Designing a minibinder against the damage-inducible protein DinB

The target is the damage-inducible protein DinB from Chloroflexota, or possibly one domain of it: MTASTPREVTVSDVISELFRHNLWANLRLLDASRALSAAQLQATVPGTYGSVHHTLWHIVACEERYVALLTNEWPERPLGELRRAPPLDDLVVSARRTGMALLRAAREANPGRVLRGVWQGRPYAFPVAVPLVQAITHGAEHRAQVAVVLSRQGVTPPERDGWAYHAAGGLRA

The starting design is a 69-residue minibinder: MPINLFPASSARARRRLRRLRALSAGLDPADQMRVFMDYSLAPDDDDDDDDFIAMVRRRVRDLERRRRR

The two are predicted to dock like this:
């Protein structure tokens, strides 16, 4: 690396920060959830997806599916096949693995790639960006729902937005 | 070859996917896939199957309305 200039920042560098933030934000909520009793972890609030535990499981399980769309591979034991939400420590392990896989896929994506397949006897085709955008937007939506449920359990939700990510130093810290 | 987007190794999981297909059969393929992405991971067991079905039906109605615009 012969030069380190501010003018050589690429679009890929910016997109990488979205996925670094996504993983960081998921881990912030998983860590905050360790303080909950079993009853608090399972409590629900009308208008949200489900309990804290179930919603965090759903976020990570969907990330596995987005990775599977991008890489054509599933982990040996997909989270979505479990009968119930796994222990938080297992979700943390999965969240780290899957979040890093999303980051790699985003950095390596050929923008012109079209994801093609057959689903229920019908062909589908959509740009590679679709699961990448969905991972970010889906994650943000459900993390907001987790924060609502945490607040109703008397737990102040950790800050998890882009300002908080920057203040924490992100992956630089 | 195409990956299985919604793996289901148990009879219960396969029945759930068949039900989702039935409830969403009127949607175009892109919208039907959105329903599967949101609802193929079931709520925890046993109870609340009626709540789950109601939630899926609301989503299907919303998608149908937006497409007709």
């Amino acid at each position: 690396m012969t030069a380190s200039t501010p003018r050589e920042v690429t679009v890929s560098d910016v997109i990488s920060e979205l996925f670094r933030h996504n993983l960081w934000a998921n881990l912030r909520l998983l860590d905050a959830s360790r303080a909950l009793s079993a009853a608090q972890l399972q409590a629900t609030v009308p208008g949200t997806y489900g309990s804290v535990h179930h919603t965090l499981w759903h976020i990570v399980a969907c990330e596995e599916r987005y990775v599977a769309l991008l890489t054509n591979e599933w982990p040996e034991r997909p989270l979505g096949e479990l009968r119930r939400a796994p222990p938080l420590d297992d979700l943390v392990v999965s969240a780290r693995r899957t979040g890093m896989a999303l980051l790699r896929a985003a950095r390596e994506a050929n923008p012109g790639r079209v994801l093609r397949g057959v689903w229920q006897g019908r062909p589908y085709a959509f740009p590679v960006a679709v699961p990448l955008v969905q991972a970010i937007t889906h994650g943000a939506e459900h993390r907001a729902q987790v924060a609502v449920v945490l607040s109703r359990q008397g737990v102040t939700p950790p800050e998890r937005d882009g300002w908080a990510y920057h203040a924490a130093g992100g992956l630089r810290a | 070859m195409p990956i299985n987007l919604f793996p289901a190794s148990s009879a219960r999981a396969r029945r759930r996917l068949r039900r989702l297909r039935a409830l969403s059969a009127g949607l175009d393929p892109a919208d039907q896939m959105r329903v599967f992405m949101d609802y193929s991971l079931a709520p925890d067991d046993d109870d609340d199957d009626d709540d789950f079905i109601a939630m899926v039906r609301r989503r299907v109605r919303d998608l149908e309305r937006r497409r007709r615009r």

All structures and binding outcomes described here are computational predictions, and none has been measured.

The first variant, Ala8→Pro in a binder loop, comes out behind the starting design in the prediction. Ala8 only grazes the target's Glu81, and with proline the complex cannot be modelled with confidence. Proline restricts the backbone and may disturb the loop, but without a reliable structure that is a guess.

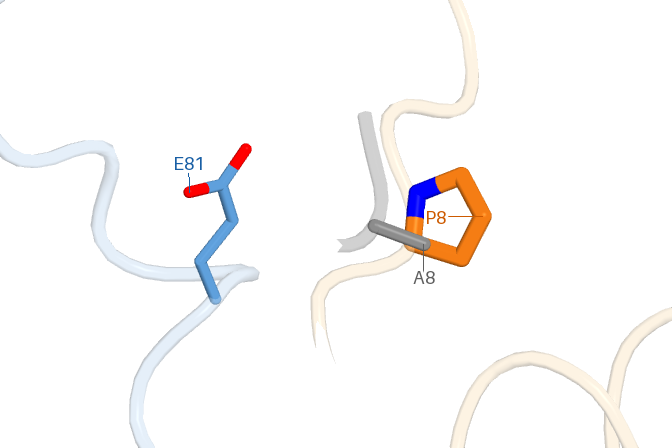
Ala8→Pro near the target's Glu81, with the old side chain in gray, the new one in orange and the target in blue. These views use one predicted model apiece and draw its polar contacts as dashes; the text follows the consensus of the predictions, so the two can differ.

Met37→Leu, in the binder's second helix, scores about level with the start. Methionine rests against the target's Arg65, whereas leucine makes a backbone hydrogen bond to it. Exchanging one nonpolar side chain for another seems to matter little beside this charged residue, and methionine stays.

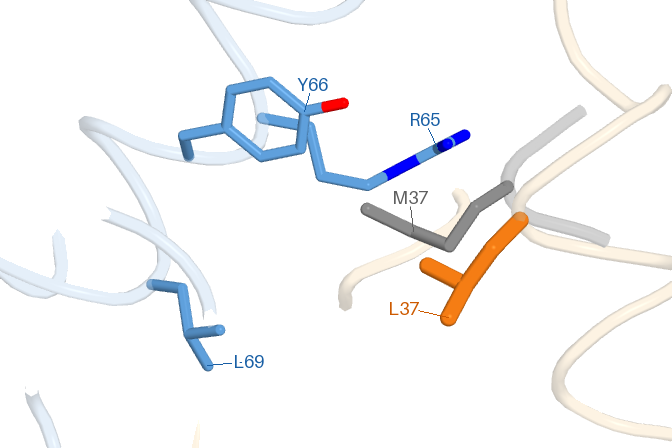
Met37→Leu with the target's Arg65, Tyr66 and Leu69.

Met1→Ala also leaves the prediction essentially unchanged. At the binder's N-terminus, methionine hardly reaches the target's Asn72, and alanine forms a backbone hydrogen bond to it. The long side chain appears dispensable, but removing it brings no advantage, so the starting design remains the current lead.

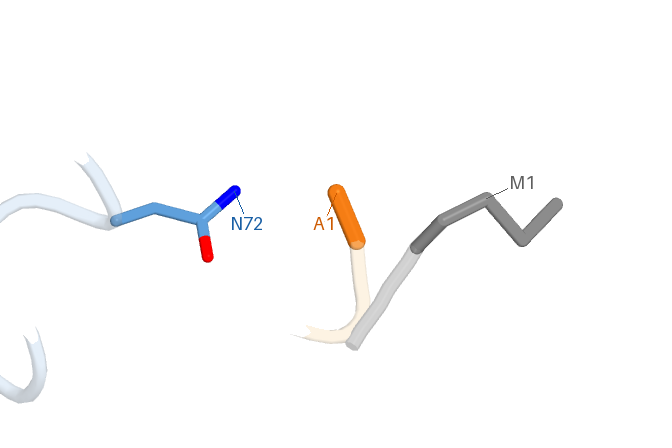
Met1→Ala beside the target's Asn72.

Pro29→Ile, in the second helix, gives a predicted gain. Proline lies against the target's Arg122 alone, while isoleucine also reaches Trp119 and Tyr124. A branched hydrocarbon suits these aromatic rings and the nonpolar stem of the arginine, and the wider coverage probably explains the gain. The binder's Ile3 also moves toward the target's Val118, Trp119 and Tyr124, while the N-terminal loop loses contacts with Asn72 and Trp74. This variant becomes the current lead.

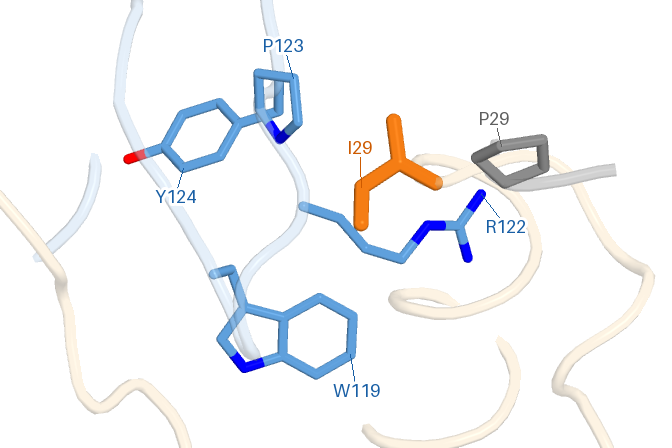
Pro29→Ile among the target's Trp119, Arg122, Pro123 and Tyr124.

With Met37→Glu, the modelled interface improves. In the current lead, methionine simply leans on the target's Arg65 and Tyr66. Glutamate forms a salt bridge with Arg65, hydrogen-bonds to Tyr66 and Gln134, and packs against Cys62 and Tyr66. Since leucine made no difference here, the likely benefit is a carboxylate that meets a positive charge and two hydrogen-bond donors at once. The binder's Ile3 gives up several contacts, but Glu37 is carried forward alongside Ile29.

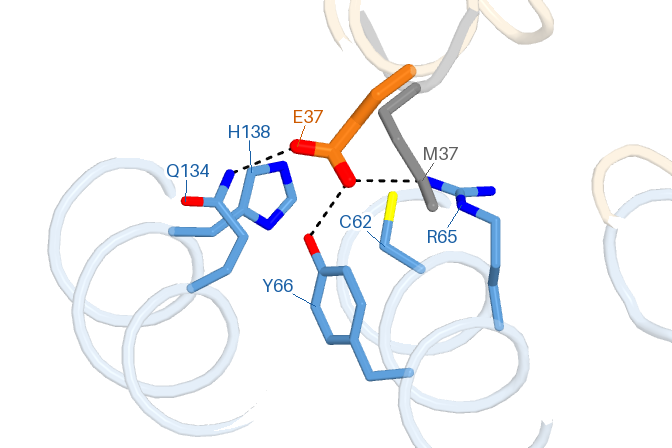
Met37→Glu with the target's Cys62, Arg65, Tyr66, Gln134 and His138.

Phe6→Met + Ser10→Pro + Met33→Leu + Phe36→Leu scores far below the current lead. The new residues at 6, 33 and 36 all still touch the target's Trp119, but position 6 loses Arg65, position 33 loses Tyr124 and Phe126, and position 36 loses Gln120. Pro10 gains contact with the target's Glu81, while the binder's Pro7 and Ser9 lose contacts with it. Thinner packing around Trp119 is a plausible cause, though no single substitution can be blamed.

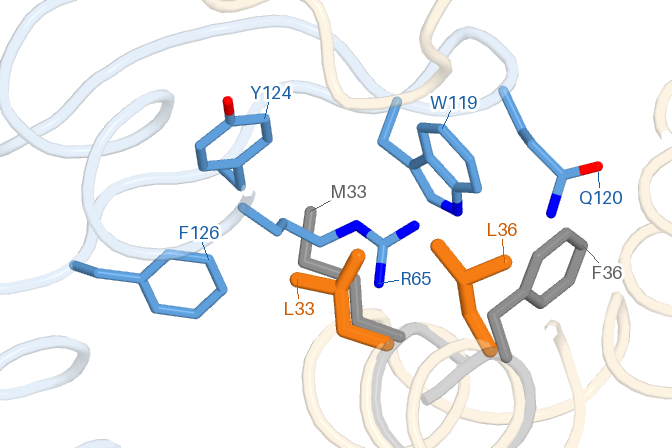
Met33→Leu and Phe36→Leu with the target's Arg65, Trp119, Gln120, Tyr124 and Phe126.

Asp28→Ser, in the loop before the second helix, makes no appreciable difference to the prediction. Both residues only brush the target's Arg122. The aspartate forms no salt bridge despite the nearby positive charge, which may be why it is so easily replaced. The current lead is unchanged.

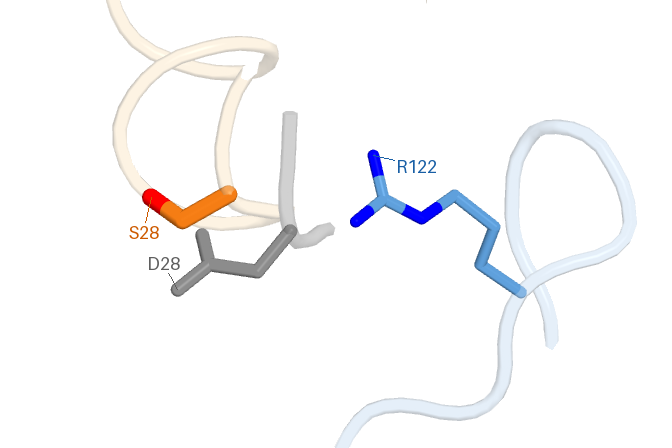
Asp28→Ser near the target's Arg122.

Asp28→Glu + Ile29→Ala + Gln32→Glu + Pro43→Lys produces a large predicted loss. Glu32 turns a hydrogen bond with the target's Arg122 into a salt bridge, Glu28 finds no steady partner, and Lys43 rests on the target's His54 as proline did. Ala29, however, keeps only a faint touch on Trp119 out of isoleucine's broad contact. The binder shifts, losing backbone hydrogen bonds to the target's Tyr49, His54 and Arg122. The individual effects cannot be separated, but a new salt bridge does not rescue the combination.

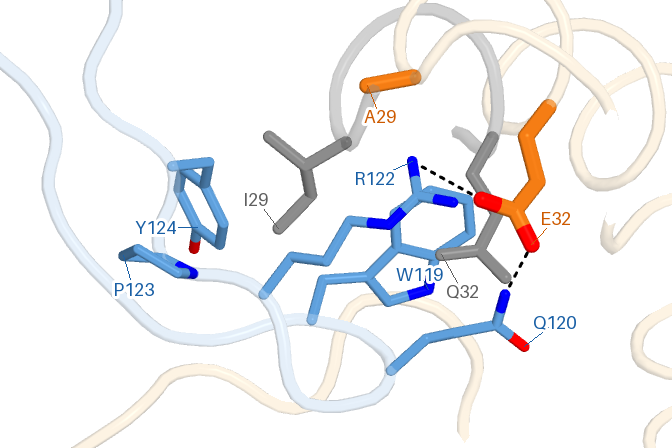
Gln32→Glu and Ile29→Ala with the target's Trp119, Gln120, Arg122, Pro123 and Tyr124.

Phe36→Val, in the second helix, is predicted to destabilize the complex. Phenylalanine spans the target's Trp119 and Gln120, while valine reaches only Trp119. Contacts along the N-terminal loop are both gained and lost. Leucine also failed to reach Gln120 from this position, which suggests that the large ring covers a surface these smaller side chains cannot.

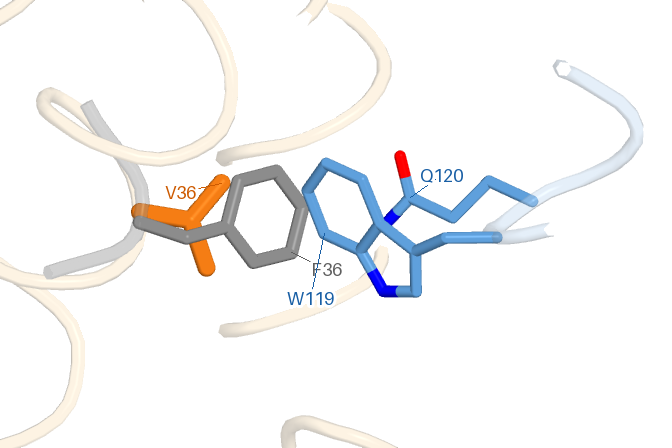
Phe36→Val against the target's Trp119 and Gln120.

Gln32→Trp comes out far behind in the prediction. Glutamine, on the second helix, lies against the target's Trp119 and hydrogen-bonds to Arg122. The tryptophan variant yields no trustworthy binding arrangement, so its contacts are unknown. The rigid double ring may be too bulky for this spot.

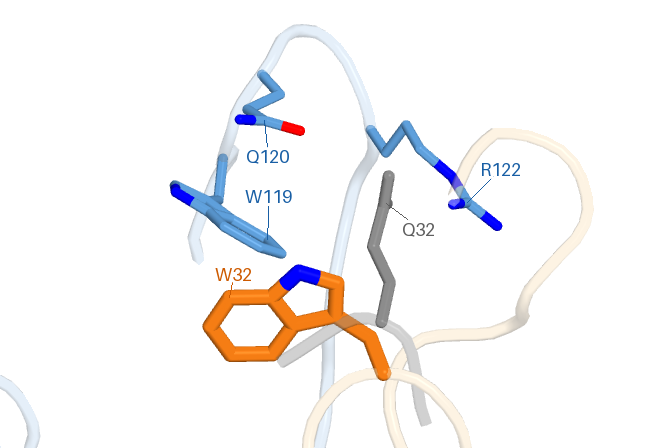
Gln32→Trp, superimposed on the earlier design's pose, with the target's Trp119, Gln120 and Arg122.

For Phe6→Leu, in the N-terminal loop, the modelled interface deteriorates sharply. Phenylalanine touches both Arg65 and Trp119 of the target, and leucine keeps only Trp119. The binder's Glu37 also loses its salt bridge with Arg65, and its Leu41 loses backbone hydrogen bonds to the target's Tyr49 and His54, despite some new contacts nearby. An aromatic face pairs well with arginine, so Phe6 may help hold Arg65 in place for Glu37.

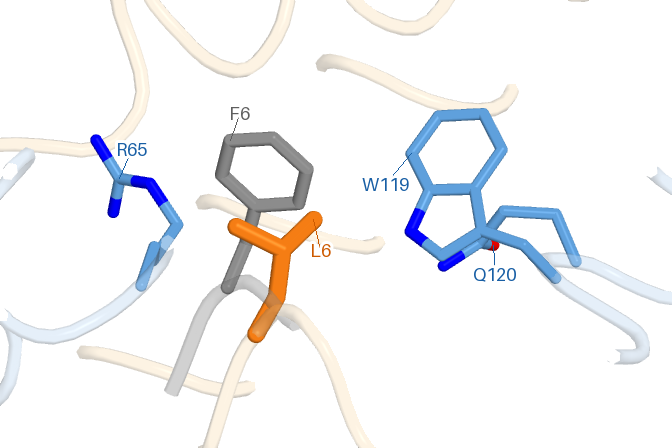
Phe6→Leu with the target's Arg65, Trp119 and Gln120.

Arg21→Ala + Gln32→Met + Asp44→Glu + Arg61→Ala scores above the current lead. Met32 gives up the hydrogen bond to the target's Arg122 but lies along both Trp119 and Gln120, as a flexible nonpolar chain readily can. In a loop, Asp44 had no steady contact, whereas the longer Glu44 hydrogen-bonds to the backbone and side chain of the target's Ser51 and packs against Ser51 and His54. Ala21, in the first helix, largely withdraws from the target's Gln120, and position 61, in the third, has no steady contact before or after. Positions 32 and 44 offer the likeliest explanations, but neither is tested alone. All four substitutions enter the new lead.

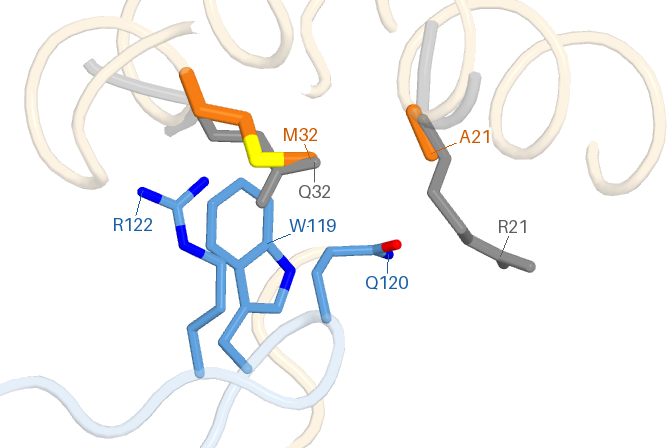
Gln32→Met and Arg21→Ala with the target's Trp119, Gln120 and Arg122.

Ile3→Val + Met33→Phe + Glu37→Asp + Leu41→Ile brings a predicted loss. Val3 no longer reaches the target's Trp74. Phe33 trades Trp119 for Tyr124, and the binder's Ile29 loses the target's Trp119 and Arg122. Asp37 keeps the salt bridge and both hydrogen bonds but lets go of the target's Cys62, while Ile41 exchanges Gly80 for His54. With the polar network at position 37 intact, altered packing seems the more likely cause, though it cannot be assigned to one substitution.

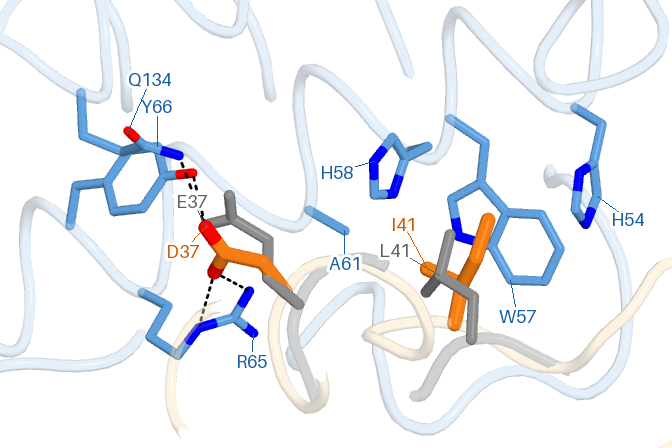
Glu37→Asp and Leu41→Ile with the target's His54, Trp57, His58, Ala61, Arg65, Tyr66 and Gln134.

Leu5→Glu + Phe6→Glu + Ala25→Leu + Glu44→Arg is predicted to destabilize the complex severely. Leu5 nestles against the target's Leu69, Trp119 and Tyr124, and glutamate loses all three. Glu6 gains a salt bridge with the target's Arg65 but puts a charge against Trp74 and Trp119. Arg44 loses every contact with the target's Ser51 and His54, and Leu25 remains as marginal as alanine was. Charges on a nonpolar surface and the lost hydrogen bonds could both contribute.

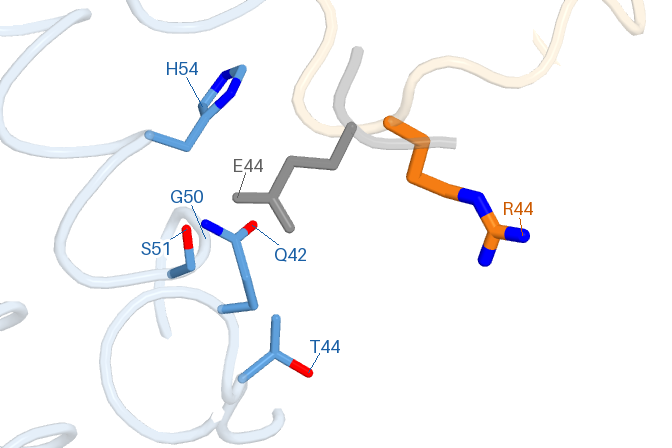
Glu44→Arg near the target's Gln42, Thr44, Gly50, Ser51 and His54.

Ser9→Lys, in the N-terminal loop, scores about the same as the current lead. Serine hydrogen-bonds to the target's Glu81, whereas lysine rests against it without forming a salt bridge. Placing opposite charges near each other brings no predicted benefit here, and serine is retained.

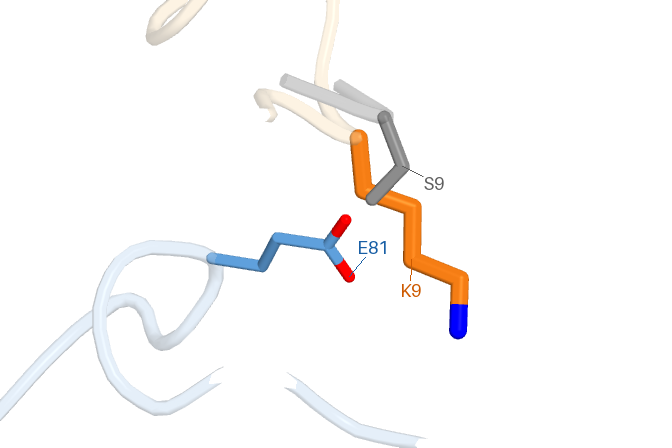
Ser9→Lys beside the target's Glu81.

Ile29→Met is likewise neutral in the prediction. Methionine covers the same target residues as isoleucine: Trp119, Arg122 and Tyr124. This position seems to need enough nonpolar bulk to reach all three, with some freedom of shape. Isoleucine stays.

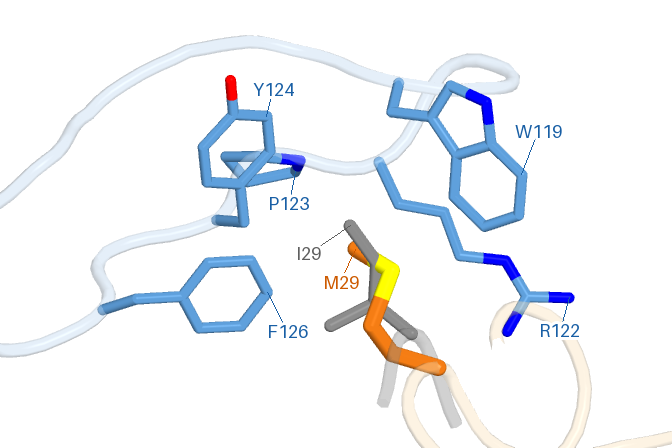
Ile29→Met among the target's Trp119, Arg122, Pro123, Tyr124 and Phe126.

With Leu27→Lys, in the loop before the second helix, the design falls behind in the prediction. Both residues make the same backbone hydrogen bond to the target's Arg122, and the only contact lost is the distant packing of the binder's Glu44 on the target's Ser51. The contacts do not explain this result well.

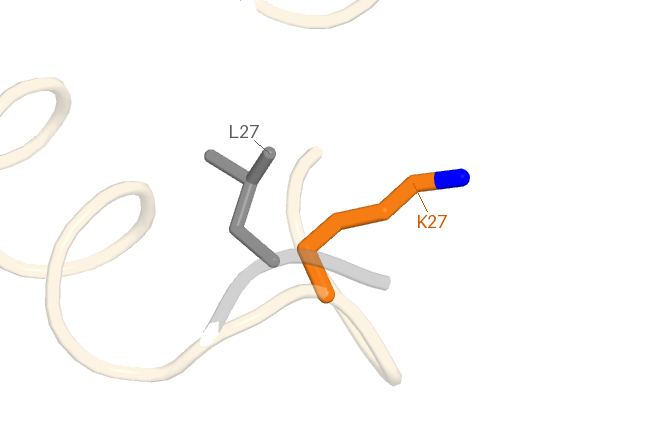
Leu27→Lys, with no target residue close enough to be drawn.

Pro7→Ser, in the N-terminal loop, scores below the current lead. Proline's ring sits against the target's Trp74, Pro78 and Glu81, and serine replaces all of this with a hydrogen bond to Glu81. That bond probably cannot make up for the lost nonpolar contact, and the loop may also miss proline's rigidity.

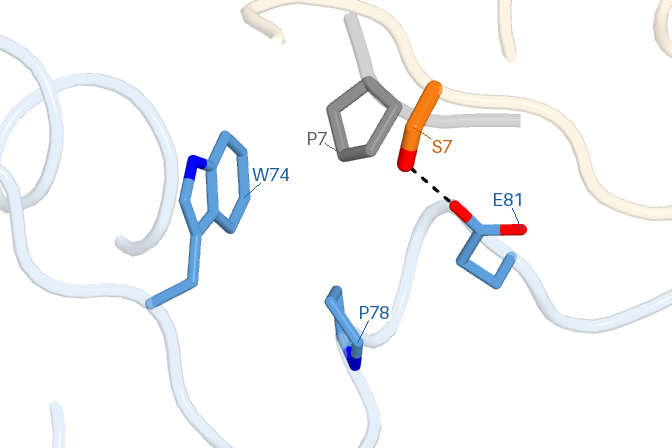
Pro7→Ser with the target's Trp74, Pro78 and Glu81.

The best design overall carries Arg21→Ala + Pro29→Ile + Gln32→Met + Met37→Glu + Asp44→Glu + Arg61→Ala. It comes out far ahead of the start in the prediction, with a confidently modelled interface.

Its sequence is: MPINLFPASSARARRRLRRLAALSAGLDIADMMRVFEDYSLAPEDDDDDDDFIAMVRRRVADLERRRRR

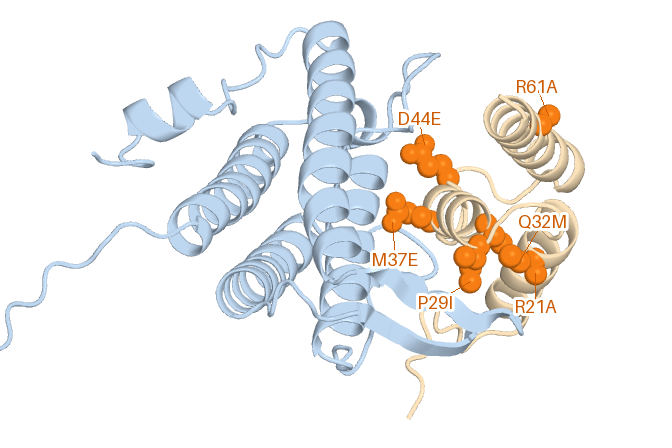
The final complex, with the target in pale blue, the binder in pale orange and the side chains that differ from the start as orange spheres.

Against this target, the predictions favor a broad nonpolar cover around Trp119. The binder supplies it with Leu5 and Phe6 from its loop, and with positions 29, 32, 33 and 36 from its second helix. Phenylalanine is preferred at 6 and 36, isoleucine or methionine serves at 29, and the best design has methionine at 32 and 33. Beside this cluster, the binder's Ile3 and Pro7 lie on the target's Trp74, and its Leu41 on the target's Trp57 and His58.

Charge is favored where it has well-placed partners. The clearest case is the binder's Glu37, which engages the target's Arg65, Tyr66 and Gln134. The binder's Glu44 against the target's Ser51 also looks useful, although the evidence comes only from combined substitutions. Binder positions 1, 9 and 28 tolerate the changes tried.

The predictions argue against shrinking Phe6 or Phe36, replacing Pro7 with serine, and introducing proline at 8, lysine at 27 or tryptophan at 32. Less directly, they also discourage alanine at 29 and acidic residues at 5 and 6, since the variants that lose this nonpolar packing come out far behind even with a new salt bridge.